# Side-chain edits in a nanobody directed at a HicB-like antitoxin

The target was a HicB-like antitoxin domain-containing protein from the Parcubacteria group. Its site combined strand residues with neighbouring helices, presenting both hydrophobic and acidic side chains to the binder, a nanobody of 115 residues.

Target sequence: MNTLAFQLSVSFIKENDQFVAFSPALDLSTAGKTLEEAKKHFTEAAQLFFEELKESGNTEEVLSGLGWAKKNDSFIPPMIVSQQIESIRIPAF

Starting nanobody: EVQLVESGGGLVQTGDSLRLSCAASGSILSNNAVAWFRQAPGKQRELVARVGSLGITYYADFAKVRFTISRDTAKQTVYLQMSSLRPEDTAVYYCAVIWGGSYYWGQGTQVTVSS

In silico complex, binder last:
């Protein structure tokens, strides 16, 4: 049985009483009460997402709509070329 | 516990429109990815449409022109607007959401399209 491994960029955001995990490549989010739980939930959610696409036969079409590219028998997620912190000055409220 | 409830199905004629609703307990439909699936008797379940956390939508080829998925966060409801219905659209329609680490499904709503 063959498996595929993908490396995805995931952002974790503290939101009220929880941590939200979000992947732009999948347009998919989930949450956990701790950072560790949010990481675990995201891995599980991503696996469920791909498993359903495989079962329904929609993998290429859905991923293409999310900006993935197909290369041979593999899919390449959208490339993240930089992440930066920017200083922004605005008028006082 | 997470519960999803589909509604809006029924018996209609070819060419009619229906709007299906998926309501959830709590606020799980605010930003989570939500999908509609359908399953006709003796066939495999198939994806109809998906709306992601940022609102990127996917539609199966049979749905691209005729169906629209949308989300109303205030009502915690996701809709599937179906128009120009055809007999081959006859199926049980399910909504599904990934929340936490699990996939949750409703019990489904029957759509029957007569000639």
């Amino acid at each position: 049985m063959n498996t595929l491994a993908f490396q995805l960029s995931v952002s974790f955001i503290k939101e009220n009483d929880q941590f939200v995990a979000f992947s732009p490549a999948l347009d998919l989010s989930t949450a956990g009460k701790t950072l560790e739980e949010a990481k675990k939930h995201f891995t599980e959610a991503a696996q469920l997402f791909f498993e359903e696409l495989k079962e329904s036969g929609n993998t290429e079409e859905v991923l293409s709509g999310l900006g993935w590219a197909k290369k041979n028998d593999s899919f390449i997620p959208p490339m993240i070329v930089s992440q930066q912190i920017e200083s922004i000055r605005i008028p006082a409220f | 516990e997470v519960q999803l409830v589909e509604s809006g199905g029924g018996l209609v004629q070819t060419g009619d429109s229906l709007r299906l609703s998926c309501a959830a307990s709590g606020s799980i439909l605010s930003n989570n990815a939500v999908a509609w699936f359908r399953q006709a008797p003796g066939k495999q379940r198939e994806l109809v449409a998906r709306v992601g956390s940022l609102g990127i939508t996917y539609y199966a080829d049979f749905a691209k022109v005729r169906f629209t998925i949308s989300r109303d966060t205030a009502k915690q409801t996701v809709y599937l607007q179906m128009s120009s219905l055809r007999p081959e659209d006859t199926a049980v329609y399910y909504c599904a959401v990934i929340w936490g680490g699990s996939y949750y499904w409703g019990q489904g709503t029957q759509v029957t399209v007569s000639s």

All structures and binding effects described here were computed rather than measured. Residues are numbered sequentially along each chain, not by an antibody convention. Each mutant was built from, and compared with, the best design so far, termed the reference.

## 1. Leu54→His and Tyr58→Phe

Engineered into the starting nanobody, Leu54→His and Tyr58→Phe were predicted to tighten binding, and this mutant became the reference. Both lay in CDR2. His54 retained packing on target Phe22 and a backbone hydrogen bond to target Asp27, but no longer packed on Asp27, which gained a bond from the backbone of binder Gly55. Phe58 gave up the tyrosine's hydrogen bonds to target Asn58 and Glu61 while still resting on Glu61 and Val62. The hydroxyl thus appeared dispensable, although neither edit could be credited separately.

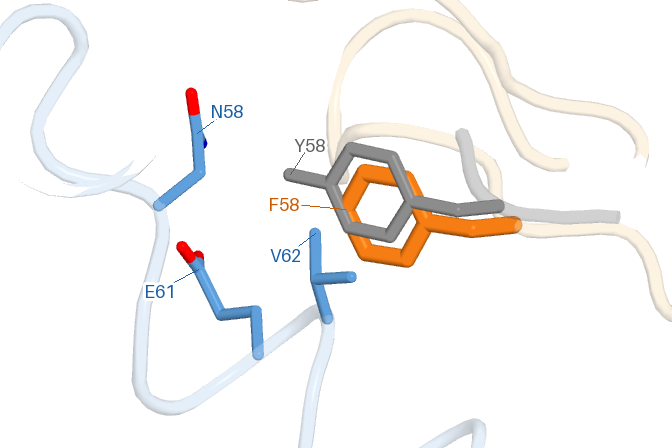
Tyr58→Phe beside target Asn58, Glu61 and Val62, with the old side chain in gray, the new one in orange and target residues in blue. Only one of the repeated predictions is pictured each time, with dashes for its possible hydrogen bonds; the discussion ignores those that don't recur across predictions.

## 2. Ile98→Leu and Tyr103→Arg

Against the target, the CDR3 edits Ile98→Leu and Tyr103→Arg made for a worse predicted binder. Leu98 kept target Leu48 and Phe49 but exchanged Ala45 for Leu28. Arg103 formed a salt bridge with target Glu52 and lost the tyrosine's contact with Leu48. The new charge pair, and a backbone bond from binder Gly100 to target His41, apparently did not offset the altered hydrophobic fit.

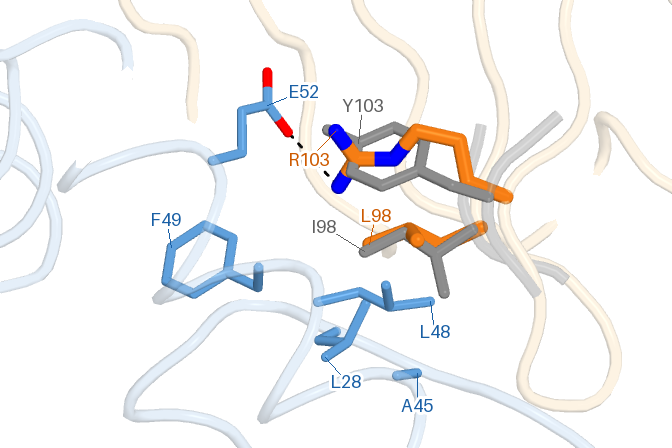
Ile98→Leu and Tyr103→Arg with target Leu28, Ala45, Leu48, Phe49 and Glu52.

## 3. Ile56→Gly and Phe58→Ser

For Ile56→Gly with Phe58→Ser, the prediction was that binding deteriorated sharply. No reliable bound arrangement emerged. In the reference, these CDR2 side chains covered target Asp27, Leu66, Glu61 and Val62, so shrinking both probably removed too much packing surface.

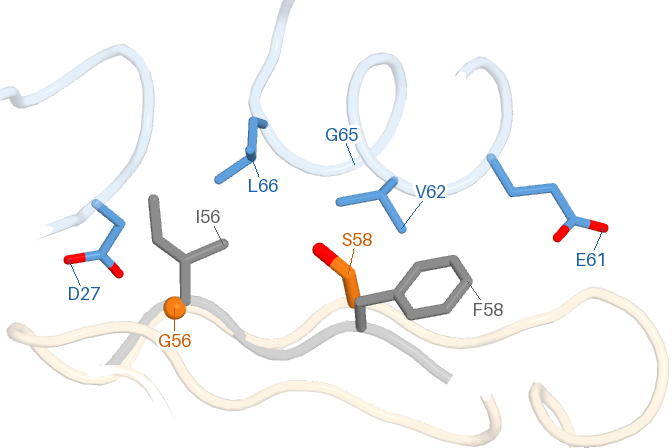
Ile56→Gly and Phe58→Ser with target Asp27, Glu61, Val62, Gly65 and Leu66.

## 4. Gly52→Pro and Tyr103→His

Relative to the reference, the mutant carrying Gly52→Pro and Tyr103→His was computed to be far worse. It too could not be placed with confidence. Binder Gly52 had only grazed target Asp27, but proline might have distorted the CDR2 backbone. Histidine also offered less surface than tyrosine to target Leu48 and Glu52, and the two effects could not be separated.

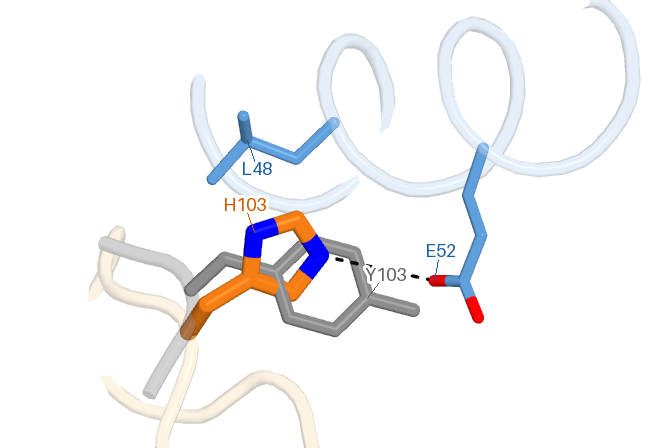
Tyr103→His with target Leu48 and Glu52.

## 5. Tyr103→Arg

With Tyr103→Arg alone, the target was expected to find the nanobody an essentially unchanged partner, and the reference was retained. Arginine packed on target Leu48 and Glu52 as tyrosine had, adding a salt bridge to Glu52 and a hydrogen bond to the Leu48 backbone. The cost of desolvating charges may have cancelled these gains. By implication, the decline in mutant 2 arose from Leu98 or from the combination.

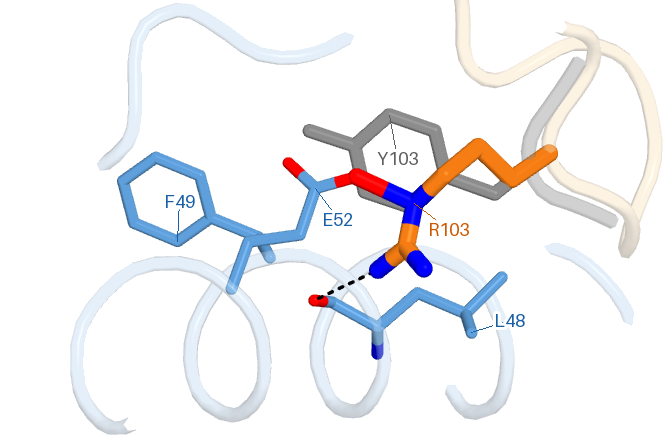
Tyr103→Arg with target Leu48, Phe49 and Glu52.

## 6. Ser53→Ala

Introduced into the reference, Ser53→Ala tightened predicted binding and was carried forward. This CDR2 residue lost its hydrogen bond to target Ser29, but kept its backbone bonds to Asp27 and now packed on Phe22 as well as Leu28. A methyl group plausibly suited these hydrophobic neighbours better than a hydroxyl.

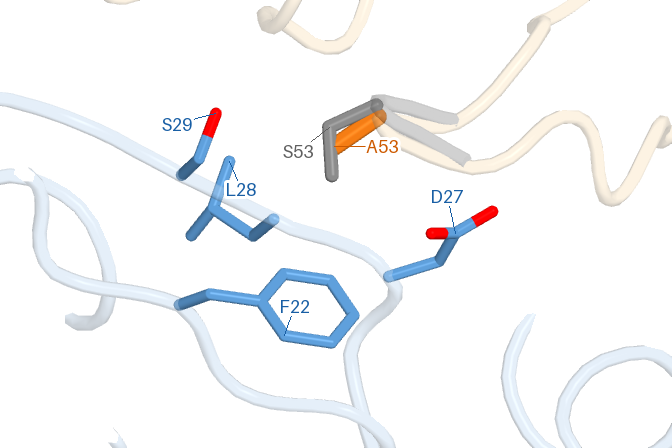
Ser53→Ala with target Phe22, Asp27, Leu28 and Ser29.

## 7. Ala53→Trp and His54→Ile

Ala53→Trp together with His54→Ile made for a much worse binder in the model. Trp53 reached target Ile13 and Ser29 but left Leu28. Ile54 packed on target Phe22 and Asp27, while binder Gly55 lost its bond to Asp27. Either the bulky indole or the branched isoleucine may have disturbed the seating of the loop.

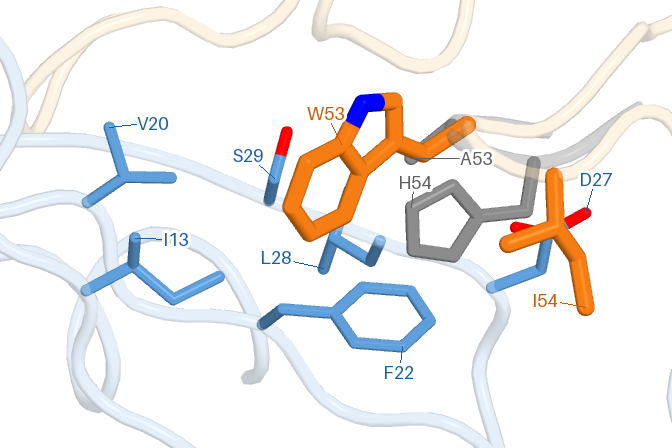
Ala53→Trp and His54→Ile with target Ile13, Val20, Phe22, Asp27, Leu28 and Ser29.

## 8. Ile56→Phe

The computed result for Ile56→Phe was a large deterioration in binding. The ring kept the contacts with target Asp27 and Leu66 and added Gly65. However, binder Arg50 lost its hydrogen bonds to the backbone of target Leu26 and Asp27, and binder Leu47 left target Asn58. The larger side chain may have shifted the nanobody, at a cost not recovered by new salt bridges from its Arg45 and Lys64 to target Glu55 and Glu61, respectively.

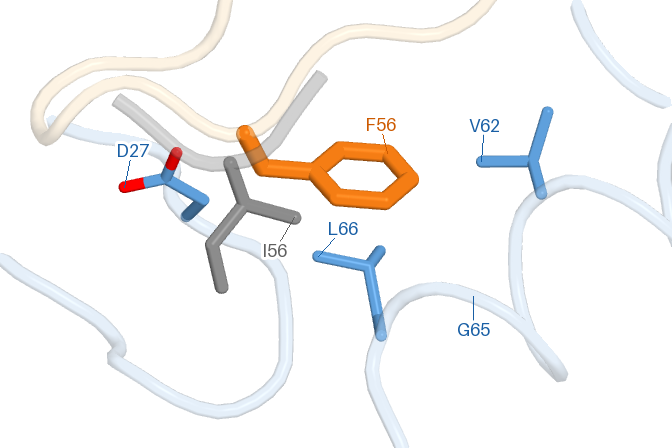
Ile56→Phe with target Asp27, Val62, Gly65 and Leu66.

## 9. Ile56→Phe and Thr57→Ile

Compared with the reference, Ile56→Phe with Thr57→Ile was predicted to be worse. Phe56 again reached target Gly65, and neither residue at binder position 57 engaged the target steadily. The bonds made by binder Arg50 survived here, so their loss could not be the whole problem with Phe56. The contacts left this decline unexplained.

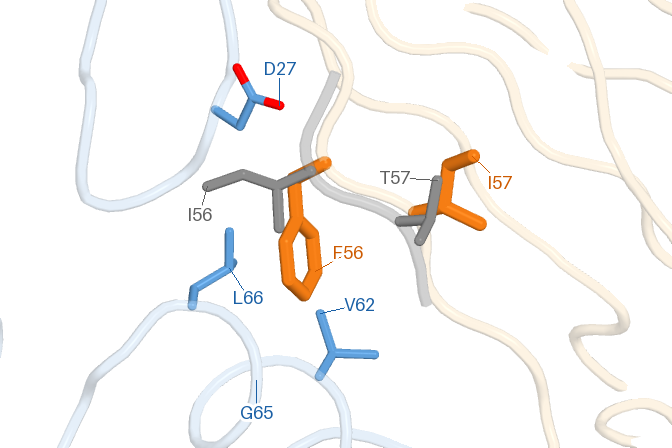
Ile56→Phe and Thr57→Ile with target Asp27, Val62, Gly65 and Leu66.

## 10. Ile56→Phe and Tyr103→Arg

Given Ile56→Phe and Tyr103→Arg, the nanobody was expected to be a looser partner for the target. Both residues made the contacts they had made singly. Binder Arg50 replaced Arg45 in pairing with target Glu52 and lost its bond to target Leu26, while binder Lys64 paired with target Glu61 and Leu47 again withdrew. Extra salt bridges seemed insufficient to compensate for Phe56.

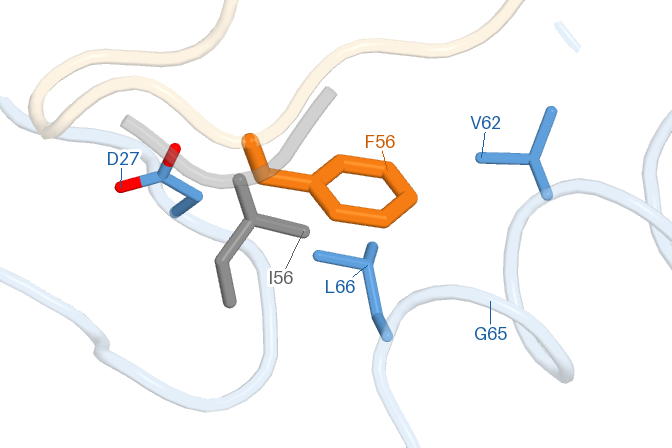
Ile56→Phe with target Asp27, Val62, Gly65 and Leu66.

## 11. Ile56→Phe and Ser102→Gly

Engineered into the reference, Ile56→Phe and Ser102→Gly loosened predicted binding. Position 102, in CDR3, only brushed target Leu48 before and after. Phe56 packed as before, and binder Leu47 and Arg50 suffered the same losses as in mutant 8, suggesting that the peripheral edit left the underlying mismatch in place.

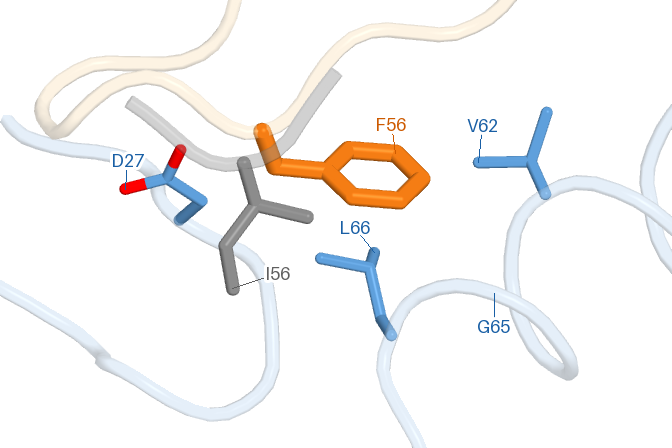
Ile56→Phe with target Asp27, Val62, Gly65 and Leu66.

## 12. Arg50→Phe and Phe58→Leu

Against the target, Arg50→Phe and Phe58→Leu yielded a far worse predicted binder. No dependable complex was obtained. Phenylalanine could not reproduce the arginine's hydrogen bonds to the backbone of target Leu26 and Asp27, and leucine lacked the flat ring that had covered target Glu61 and Val62. Either loss might have been responsible.

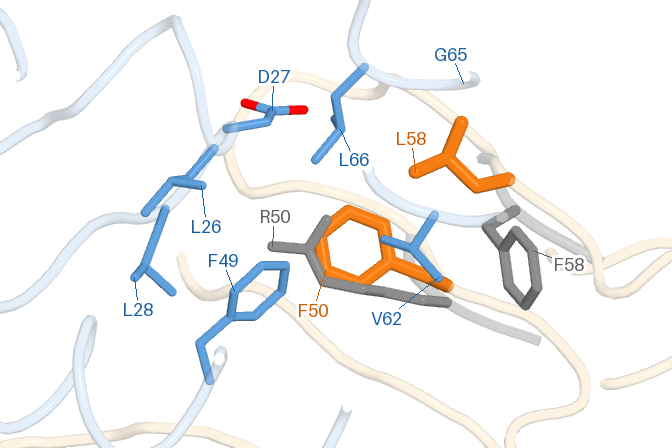
Arg50→Phe and Phe58→Leu with target Leu26, Asp27, Leu28, Phe49, Val62, Gly65 and Leu66.

## 13. Ala33→Phe and Ile56→Phe

For Ala33→Phe with Ile56→Phe, the prediction was that binding improved, and this mutant became the reference. In CDR1, Ala33 had scarcely reached target Asp27 and Leu28, whereas Phe33 packed on Leu28 and Phe49, presumably filling a hydrophobic gap. Phe56 again added target Gly65. Binder Arg50 left target Leu26, took over Glu52 from binder Arg45 and bonded to target Asn58, which binder Leu47 had vacated. Binder Lys64 paired with target Glu61.

Because this mutant differed from mutant 8 only at position 33, the recovery could be assigned to Phe33. Whether Phe56 helped in its presence remained untested.

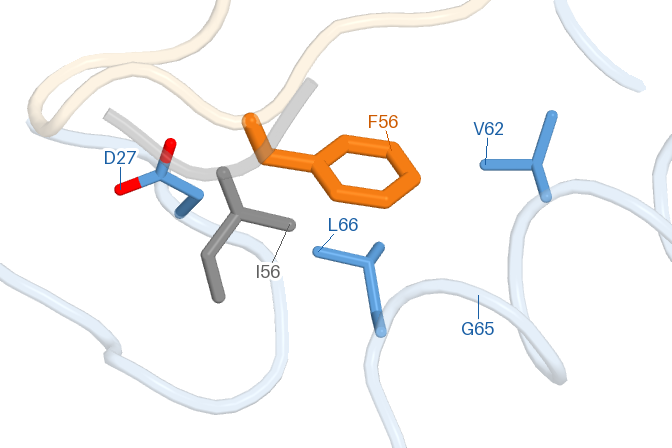
Ile56→Phe with target Asp27, Val62, Gly65 and Leu66.

## 14. Arg50→Thr

Set against the new reference, Arg50→Thr was computed to be worse. The CDR2 arginine had formed a salt bridge with target Glu52, packed on Leu53 and hydrogen-bonded to Asn58. Threonine made no lasting contact, probably because it lacked both the reach and the charge.

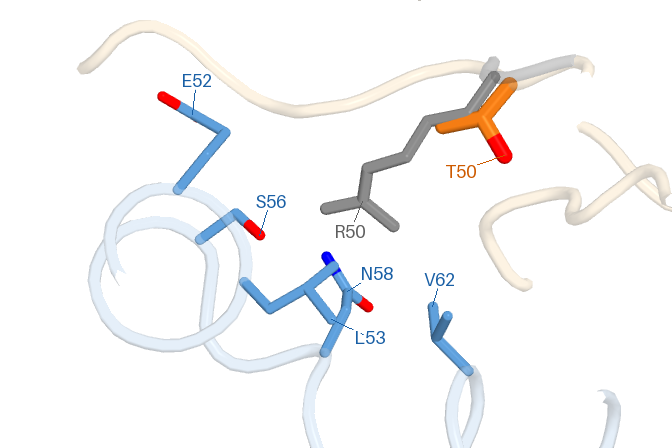
Arg50→Thr with target Glu52, Leu53, Ser56, Asn58 and Val62.

## 15. Trp99→Ser

With Trp99→Ser, the target was expected to find the nanobody much the same partner, and the edit was not retained. This CDR3 tryptophan had only skimmed target Gln18 and Thr30, and serine still grazed Thr30. Despite its size, the indole appeared to contribute little.

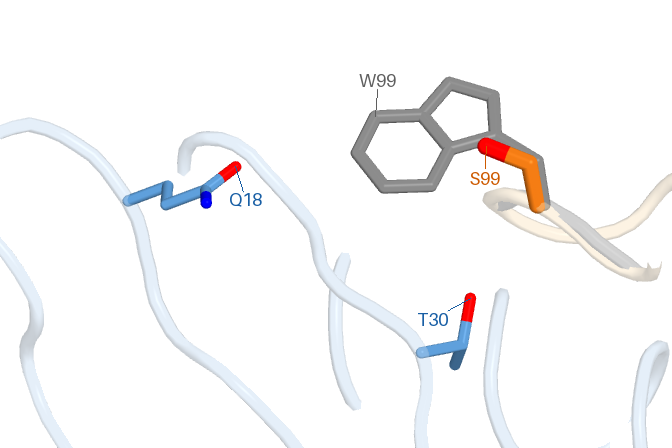
Trp99→Ser with target Gln18 and Thr30.

## 16. Ala53→Tyr and Ser102→Ala

Introduced into the reference, Ala53→Tyr and Ser102→Ala weakened predicted binding. Tyr53 preserved the backbone bonds to target Asp27 but, like Trp53, traded Leu28 for Ser29. Binder position 102 remained marginal beside target Leu48. Bulk at position 53 was the likelier cause, although it was never tested alone.

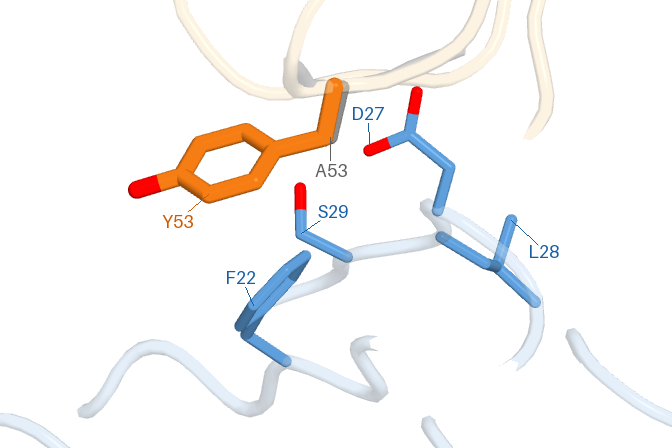
Ala53→Tyr with target Phe22, Asp27, Leu28 and Ser29.

## The best design and the preferences of the site

Mutant 13 was the best design overall, carrying Ala33→Phe, Ser53→Ala, Leu54→His, Ile56→Phe and Tyr58→Phe. Its interface was modelled with confidence, and it was predicted to bind far better than the starting nanobody.

Final sequence: EVQLVESGGGLVQTGDSLRLSCAASGSILSNNFVAWFRQAPGKQRELVARVGAHGFTFYADFAKVRFTISRDTAKQTVYLQMSSLRPEDTAVYYCAVIWGGSYYWGQGTQVTVSS

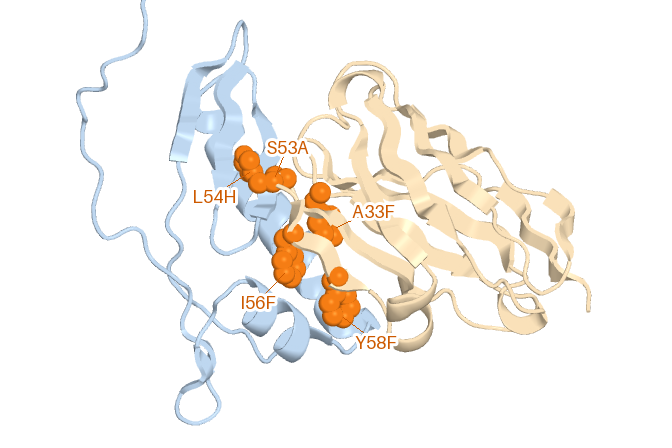
The final complex, with the target in pale blue, the binder in pale orange and side chains that differ from the start as orange spheres.

The predictions favored a CDR2 whose backbone, from positions 53 to 56, hydrogen-bonded to target Asp27, surrounded by well-fitted hydrophobic packing. They favored an aromatic ring at binder position 33 against target Leu28 and Phe49, a small nonpolar residue at 53, and the pairing of His54 with Phe58, the latter lying on target Val62. Binder position 50 was best served by a long, positively charged arginine reaching target Glu52. In CDR3, isoleucine appeared preferable at 98, either tyrosine or arginine served at 103, and 99 tolerated a small residue.

The predictions disfavored Phe56 without Phe33, and replacement of Arg50. On the less certain evidence of paired edits, they also argued against large rings at 53, proline at 52 and smaller side chains at 56 and 58. Added salt bridges did not reliably help, and the modelled target appeared to reward a close fit more than additional charge.